# A nanobody against a Paracoccus anti-sigma factor antagonist

The nanobody covered the N-terminal strand of an anti-sigma factor antagonist from Paracoccus, along with arginines on the neighbouring helical surface. Binding effects were predictions, made by evaluating computer-modelled interfaces, and neither structures nor outcomes were measured.

Target sequence: MQLTLLLQPDGLTIRVDEKRLDAAIATAFKDRVRGLIARGGPHVTLDLGGVEFMDSSGLGAVIAIYKAMPPGRQLTLTGLTPNVERVFQLTRMHTVLTIRKTGDAPEPPGDPDPGQKRPEE

Starting nanobody: QVQLQESGGGLVQAGGSLRLSCAASGRTSSIYRIGWFRQAPGKEREFVATVFPSLGITVYADFVKGRFTLSRDNAKNMVYLQMNSLKPEDTAVYYCGASTTDDDDVAPSAIQYWGQGTQVTVSS

Backbone model:
């Protein structure tokens, strides 16, 4: 399971370098990000711009991270792809989580995906 | 125990690109972190980017964001730094650095093994 950390003056951006955030990696993802939150500044951003698919295990991991945020720290999600955004909308988690939609969901460096398409079914 | 050899430096015009390579040899399976550092004339060596292979974590300094990309070829024990949109302020000797100790500090003081460095010069 691959993560990229961008150190920032007022916080930390954690980019998930996995196309799928599902049951296969959800526990490792949750545990690793919770450890990183303790070292972040007042603003922690979770960049899901590379994540093309997320199931209920992946969503549960994001919720667990949100619940683990220490008081006075802010968790923001960014870069949601259409399929992932739909999961947050259908579960109404967009009303609980801070989501930044403005289109700076940068592609991960050096890894153009040949099939960047939405799952249809 | 661990030997590091950099290559790929050179002279490039502002806005240009270079790809640095670091070949690791020796007890490479014990590397906890490996990455890139730089030292401009008259300045102290500073962190650029590193990877923690066993953790699957890559870290970039704030000033690098978006311009440089660290990557690895595990089969060849190679670490690369793709540097794009280069600026004259990026002029420095670039060092590959690695450590085998379980220490998450990215500072140069936490590095046990250094390469000899490769010069990058960016002209305006």
């Amino acid at each position: 399971m691959q993560l990229t950390l961008l150190l920032q003056p007022d916080g930390l951006t954690i980019r998930v370098d996995e196309k799928r955030l599902d049951a296969a990696i959800a526990t490792a993802f949750k545990d690793r990000v919770r450890g990183l939150i303790a070292r972040g500044g007042p603003h922690v951003t979770l960049d899901l711009g590379g994540v093309e698919f997320m199931d209920s295990s992946g969503l549960g991991a994001v919720i667990a991270i949100y619940k683990a945020m220490p008081p006075g720290r802010q968790l923001t999600l960014t870069g949601l792809t259409p399929n992932v955004e739909r999961v947050f909308q259908l579960t109404r988690m967009h009303t609980v989580l801070t989501i930044r939609k403005t289109g700076d969901a940068p592609e991960p460096p050096g890894d153009p995906d040949p099939g960047q398409k939405r799952p249809e079914e | 125990q661990v030997q590091l050899q950099e290559s790929g430096g050179g002279l490039v015009q502002a806005g240009g690109s270079l790809r640095l390579s670091c070949a690791a040899s020796g007890r490479t399976s014990s590397i906890y972190r490996i990455g890139w550092f730089r030292q401009a004339p008259g300045k102290e060596r500073e962190f650029v980017a590193t990877v923690f292979p066993s953790l699957g974590i890559t870290v970039y300094a704030d000033f690098v964001k978006g311009r440089f990309t660290l990557s690895r070829d595990n089969a060849k024990n190679m670490v690369y730094l793709q540097m794009n949109s280069l600026k004259p302020e990026d002029t420095a000797v670039y060092y590959c650095g690695a450590s085998t100790t379980d220490d998450d500090d990215v500072a140069p003081s936490a590095i046990q093994y250094w390469g000899q460095g490769t010069q990058v010069t960016v002209s305006s």

Numbering runs sequentially along each chain and follows no antibody scheme. In the starting model, the nanobody's CDR2 and adjoining framework lay alongside the target strand, with Gly56, Thr58 and Tyr60 forming backbone hydrogen bonds to target Leu3, Leu5 and Leu7. Framework Phe47 touched target Leu7, while Asp104 in CDR3 formed a salt bridge with target Arg39.

Each design made one change to the template, meaning the best design up to that point, and was compared with it.

## 1. I57L

I57L, in CDR2, was predicted to weaken binding greatly. The nanobody's Ile57 had rested against target Leu5 and Arg32, but the leucine variant could not be placed reliably. Leucine is the same size and branches farther from the backbone, so shape may have mattered in this template.

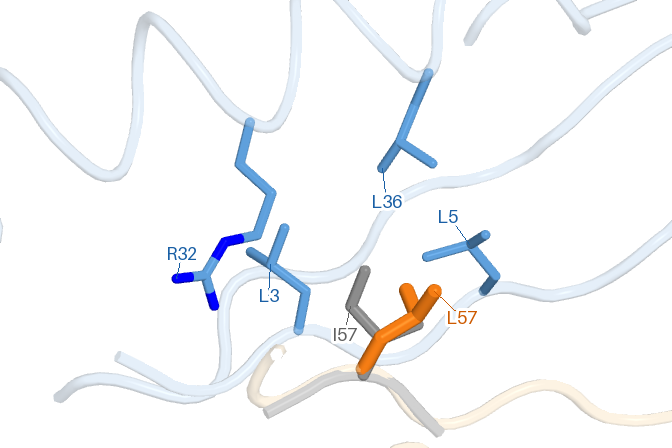
I57L overlaid on the template's pose near target Leu3, Leu5 and Arg32, with the old side chain gray, the new one orange and target residues blue. The close-ups each come from a single predicted structure, whose polar contacts are dashed; the text follows the consensus of the predictions, so the two can differ.

## 2. I57V

With I57V, the nanobody was expected to be a much weaker binder. No dependable binding arrangement emerged. Valine keeps isoleucine's branching but is a carbon shorter, and may have reached less well toward target Leu5 and Arg32.

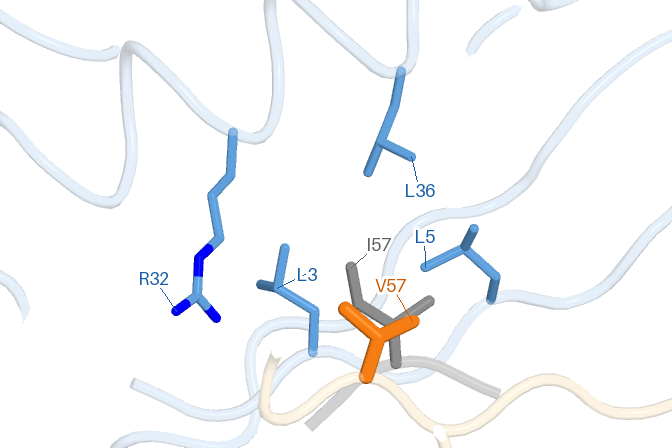
I57V with target Leu3, Leu5, Arg32 and Leu36.

## 3. V59L

V59L brought a large predicted loss. Val59 in CDR2 had nestled against Leu5 and Leu7, which project from the same face of the target strand. The variant's placement was uncertain, but a longer side chain may have crowded those leucines.

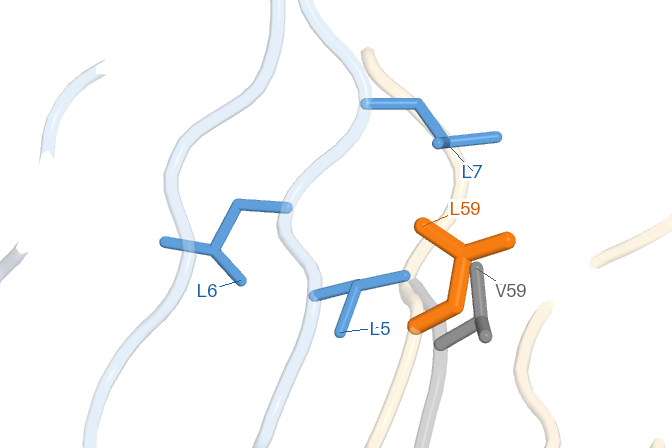
V59L overlaid on the template's pose beside target Leu5, Leu6 and Leu7.

## 4. G56S

The CDR2 change G56S was predicted to weaken binding. Gly56 had formed a backbone hydrogen bond with target Leu3, and the serine variant gave no trustworthy complex. A small polar side chain may have restricted the loop while offering little contact in return.

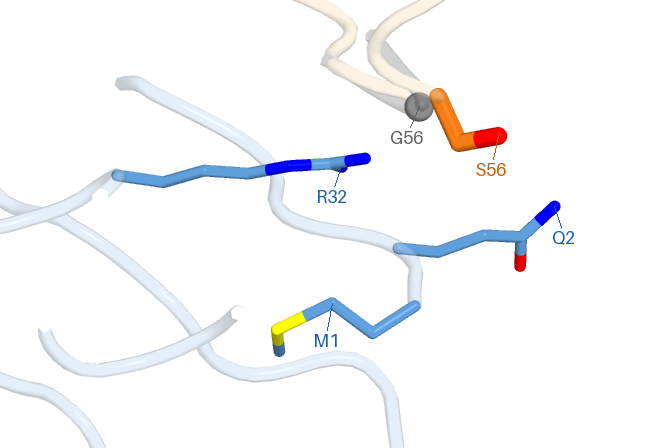
G56S near target Met1, Gln2 and Arg32.

## 5. T58G

For T58G, the predicted loss was large. Thr58 in CDR2 had paired with the backbone of target Leu3 and Leu5, and the glycine variant found no convincing position. Glycine can make the same bonds, but threonine favors an extended strand and probably helped hold the backbone in shape.

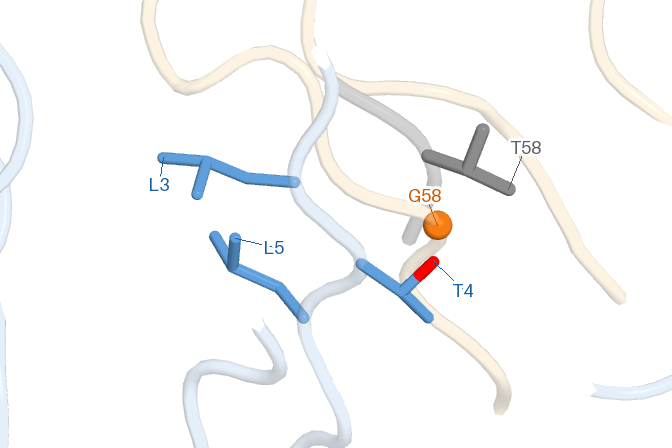
T58G overlaid on the template's pose along target Leu3, Thr4 and Leu5.

## 6. G56M

G56M was predicted to strengthen binding. Met56 kept the backbone hydrogen bond that glycine had made with target Leu3 and added side-chain contact with target Gln2. Its long, flexible side chain plausibly covered surface that neither glycine nor serine could reach. This design became the template.

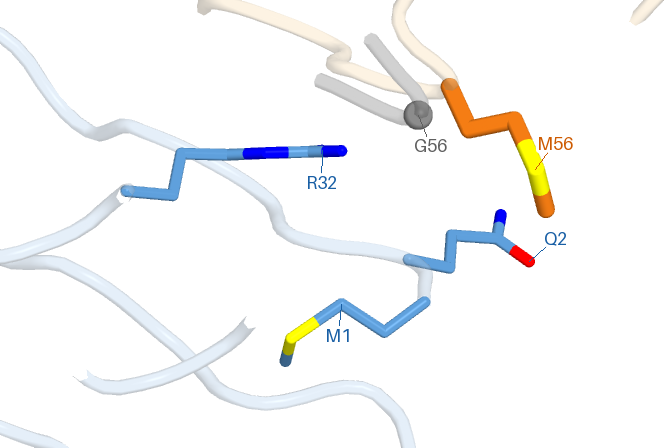
G56M near target Met1, Gln2 and Arg32.

## 7. V59I

The V59I design was expected to be a far weaker binder. Valine's contacts with target Leu5 and Leu7 gave way to an unresolved binding position. Isoleucine retains valine's branching, so its failure alongside leucine's suggested that there was little room for an extra carbon.

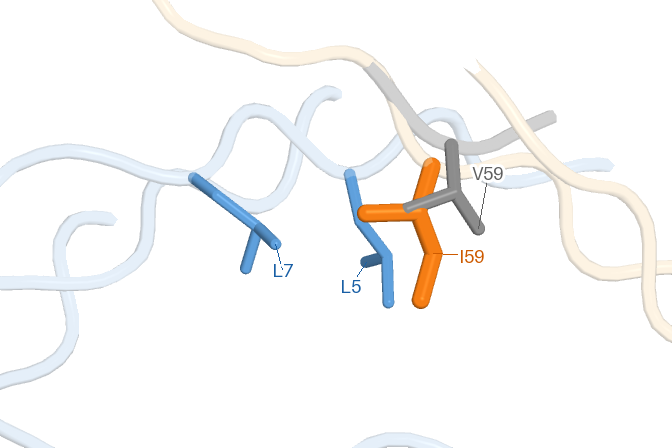
V59I beside target Leu5 and Leu7.

## 8. I57L

I57L, now made alongside Met56, gave a predicted gain. In this template Ile57 had touched only target Leu5, whereas Leu57 reached both Leu3 and Leu5. Met56 also gained a backbone hydrogen bond to target Gln2.

The same change had fared badly next to Gly56, so its effect depended on its neighbour. Methionine may have settled the loop where leucine could fit against the target's hydrophobic strand. The design with Met56 and Leu57 became the template.

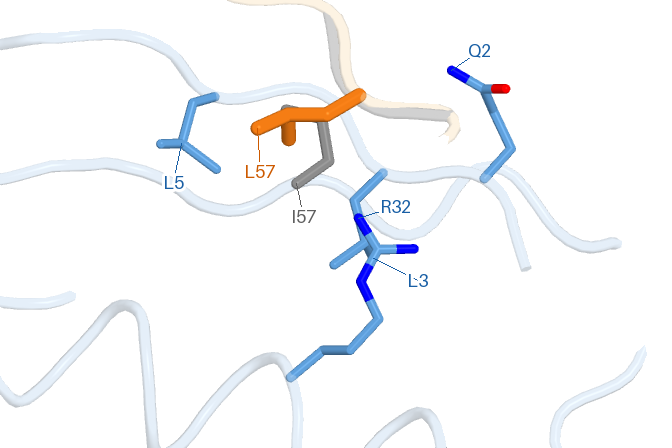
I57L, with the previous nanobody overlaid on the new pose, near target Gln2, Leu3, Leu5 and Arg32.

## 9. M56W

M56W was predicted to weaken binding sharply. Like methionine in the template, Trp56 touched target Met1 and Gln2 and kept the backbone hydrogen bonds to Gln2 and Leu3, so the contacts alone did not explain the loss. The nanobody shifted on the target, however, perhaps to accommodate the rigid ring.

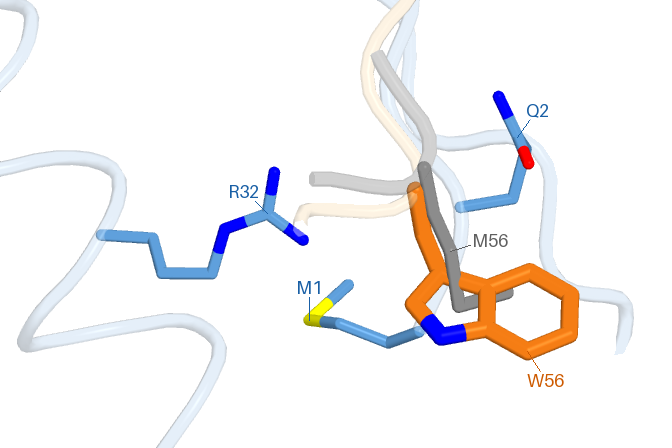
M56W near target Met1, Gln2 and Arg32.

## 10. D102G

With D102G in CDR3, the nanobody was expected to be a stronger binder. Neither aspartate nor glycine touched the target consistently, leaving the gain unexplained by contacts. Removing a charge from a run of aspartates might have eased repulsion within the loop, or glycine might have let it bend more comfortably. Gly102 joined Met56 and Leu57 in the template.

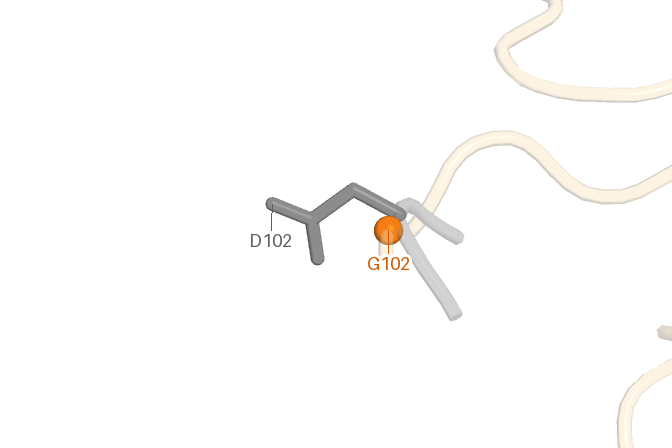
D102G, with no target residue close enough to be drawn.

## 11. L55F

L55F produced a large predicted loss. Leu55 in CDR2 had hydrogen-bonded through its backbone to target Arg32, and the phenylalanine variant could not be positioned with confidence. Since that bond did not involve the leucine side chain, the ring may have acted indirectly by disturbing the loop.

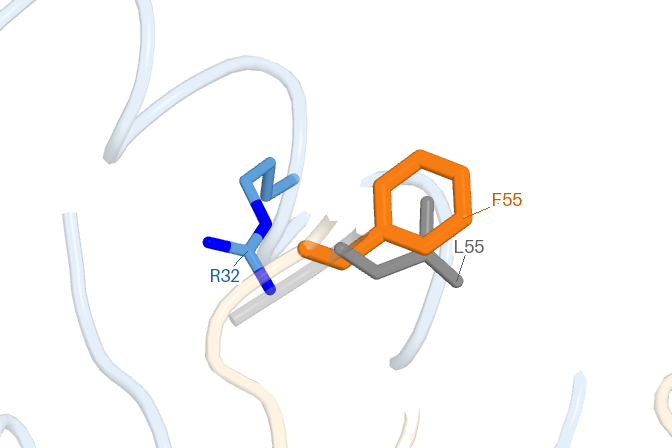
L55F overlaid on the template's pose beside target Arg32.

## 12. L55V

L55V was also predicted to weaken binding greatly. No reliable model showed whether the backbone bond to target Arg32 survived. Valine is smaller than leucine, so excess bulk could not account for both losses here. Its branching next to the backbone may have suited the loop poorly.

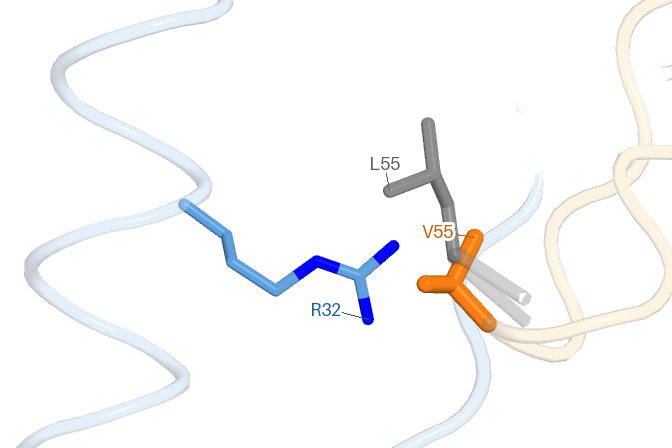
L55V overlaid on the template's pose beside target Arg32.

## 13. L55I

The outcome for L55I was a predicted loss, though a smaller one than with phenylalanine or valine. Ile55 kept the backbone hydrogen bond to target Arg32, so no missing contact explained it. Together, these variants suggested that both the size and the shape of leucine supported the loop.

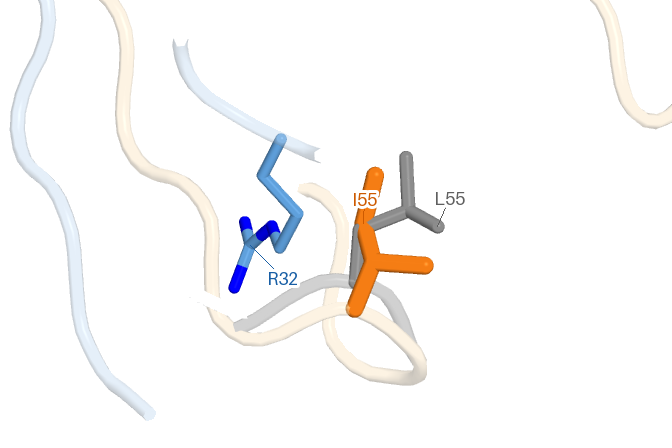
L55I beside target Arg32.

## 14. L57F

L57F was expected to make a much weaker binder. Leu57 had rested against target Leu3 in the current template. Phe57 touched Met1, Leu3, Ala28 and Arg32 of the target, but with the nanobody in a different pose. The ring may have been too large for the original arrangement, and its wider contacts did not translate into a predicted gain.

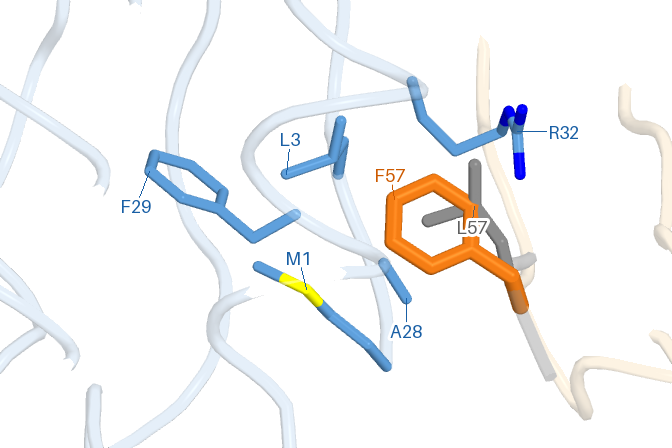
L57F, with the previous nanobody overlaid on the new pose, among target Met1, Leu3, Ala28, Phe29 and Arg32.

## 15. M56I

A large predicted loss followed M56I. Met56 had lain against target Met1 and Gln2 and hydrogen-bonded to Gln2 and Leu3, but the isoleucine variant had no well-defined placement. Hydrophobicity alone appeared insufficient, and methionine's unbranched reach was probably important.

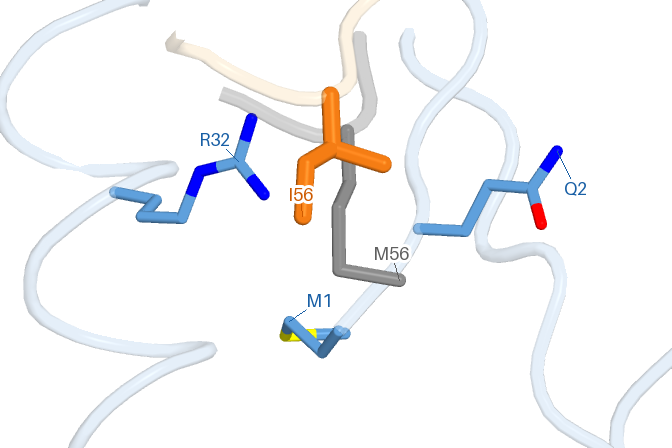
M56I near target Met1, Gln2 and Arg32.

## 16. L57Y

L57Y was predicted to weaken binding substantially. Leucine's contact with target Leu3 had no counterpart in any credible model of the variant. As with phenylalanine, an aromatic ring may have been too bulky, and tyrosine's hydroxyl would also need a polar partner.

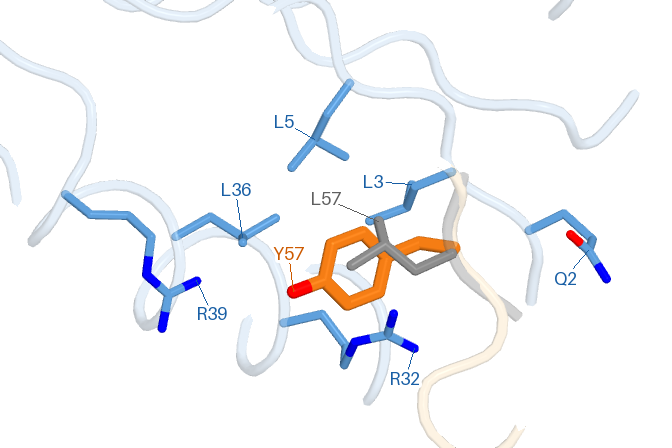
L57Y near target Leu3, Leu5, Arg32, Leu36 and Arg39.

## 17. M56G

Restoring glycine with M56G gave a large predicted loss. The backbone hydrogen bond to target Leu3 remained, but the contacts with Met1 and Gln2, including the hydrogen bond to Gln2, disappeared. This agreed with the earlier result for Leu57 next to Gly56 and supported the idea that leucine relied on methionine.

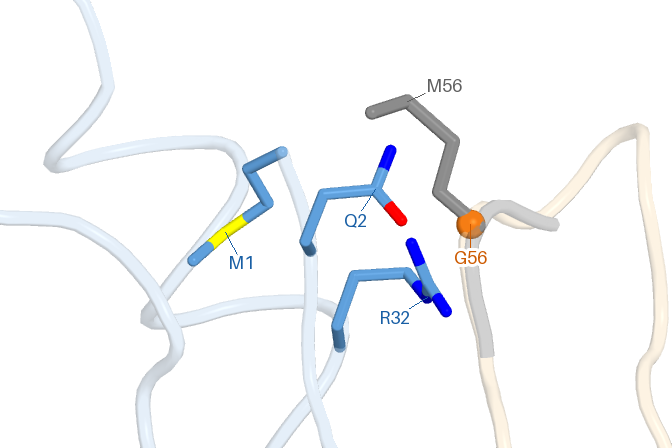
M56G near target Met1, Gln2 and Arg32.

## 18. L57D

The L57D design was expected to be a far weaker binder. It replaced the side chain touching target Leu3 with a short, charged one and yielded no reliable complex. Although target Arg32 lay nearby, any attraction to it probably could not offset placing a carboxylate against the strand's leucines.

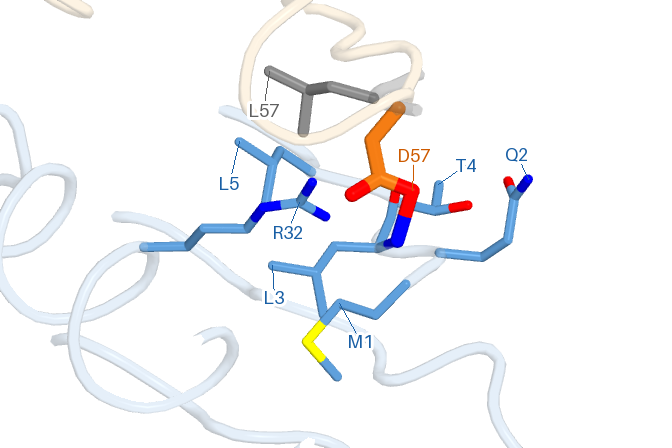
L57D near target Gln2, Leu3, Leu5 and Arg32.

## The resulting nanobody

Design 10 was the best overall, carrying G56M, I57L and D102G. It was expected to be a much stronger binder than the starting nanobody, and its interface was modelled with confidence.

Final sequence: QVQLQESGGGLVQAGGSLRLSCAASGRTSSIYRIGWFRQAPGKEREFVATVFPSLMLTVYADFVKGRFTLSRDNAKNMVYLQMNSLKPEDTAVYYCGASTTGDDDVAPSAIQYWGQGTQVTVSS

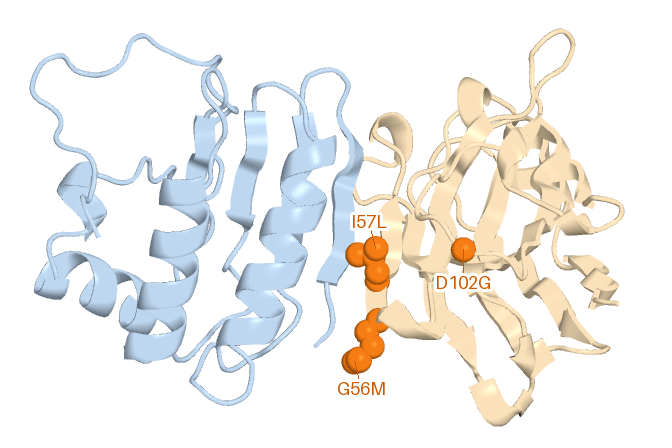
The final complex, with the target pale blue, the nanobody pale orange and side chains that differ from the start shown as orange spheres.

## What the predictions favor

The predictions favor a binder that pairs edge to edge with the target's N-terminal strand. Nanobody Met56, Thr58, Tyr60 and Asp62 carried the backbone hydrogen bonds along target Leu3, Leu5 and Leu7. Phe47 added contact with target Leu7, Tyr60 with Thr4 and Leu6, and Asp62 with Gln8 and Pro9, while Asp104 paired with Arg39. Those four nanobody side chains were never varied, so their preferences remain untested.

In CDR2, the favored side chains are leucine at 55, whose backbone meets target Arg32, and a long, flexible methionine at 56 against target Met1 and Gln2. Leucine is favored at 57 against target Leu3, provided Met56 is present. Strand-forming threonine suits 58, and compact valine suits 59 against target Leu5 and Leu7. Away from the contacts, glycine is preferred to aspartate at 102.

The predictions argue against aromatic rings at 55 to 57, valine or isoleucine at 55, and glycine, serine or isoleucine at 56. They also disfavor valine or aspartate at 57, glycine at 58 and larger side chains at 59. Even conservative changes along this strand caused large predicted losses, so each is best judged together with its neighbours.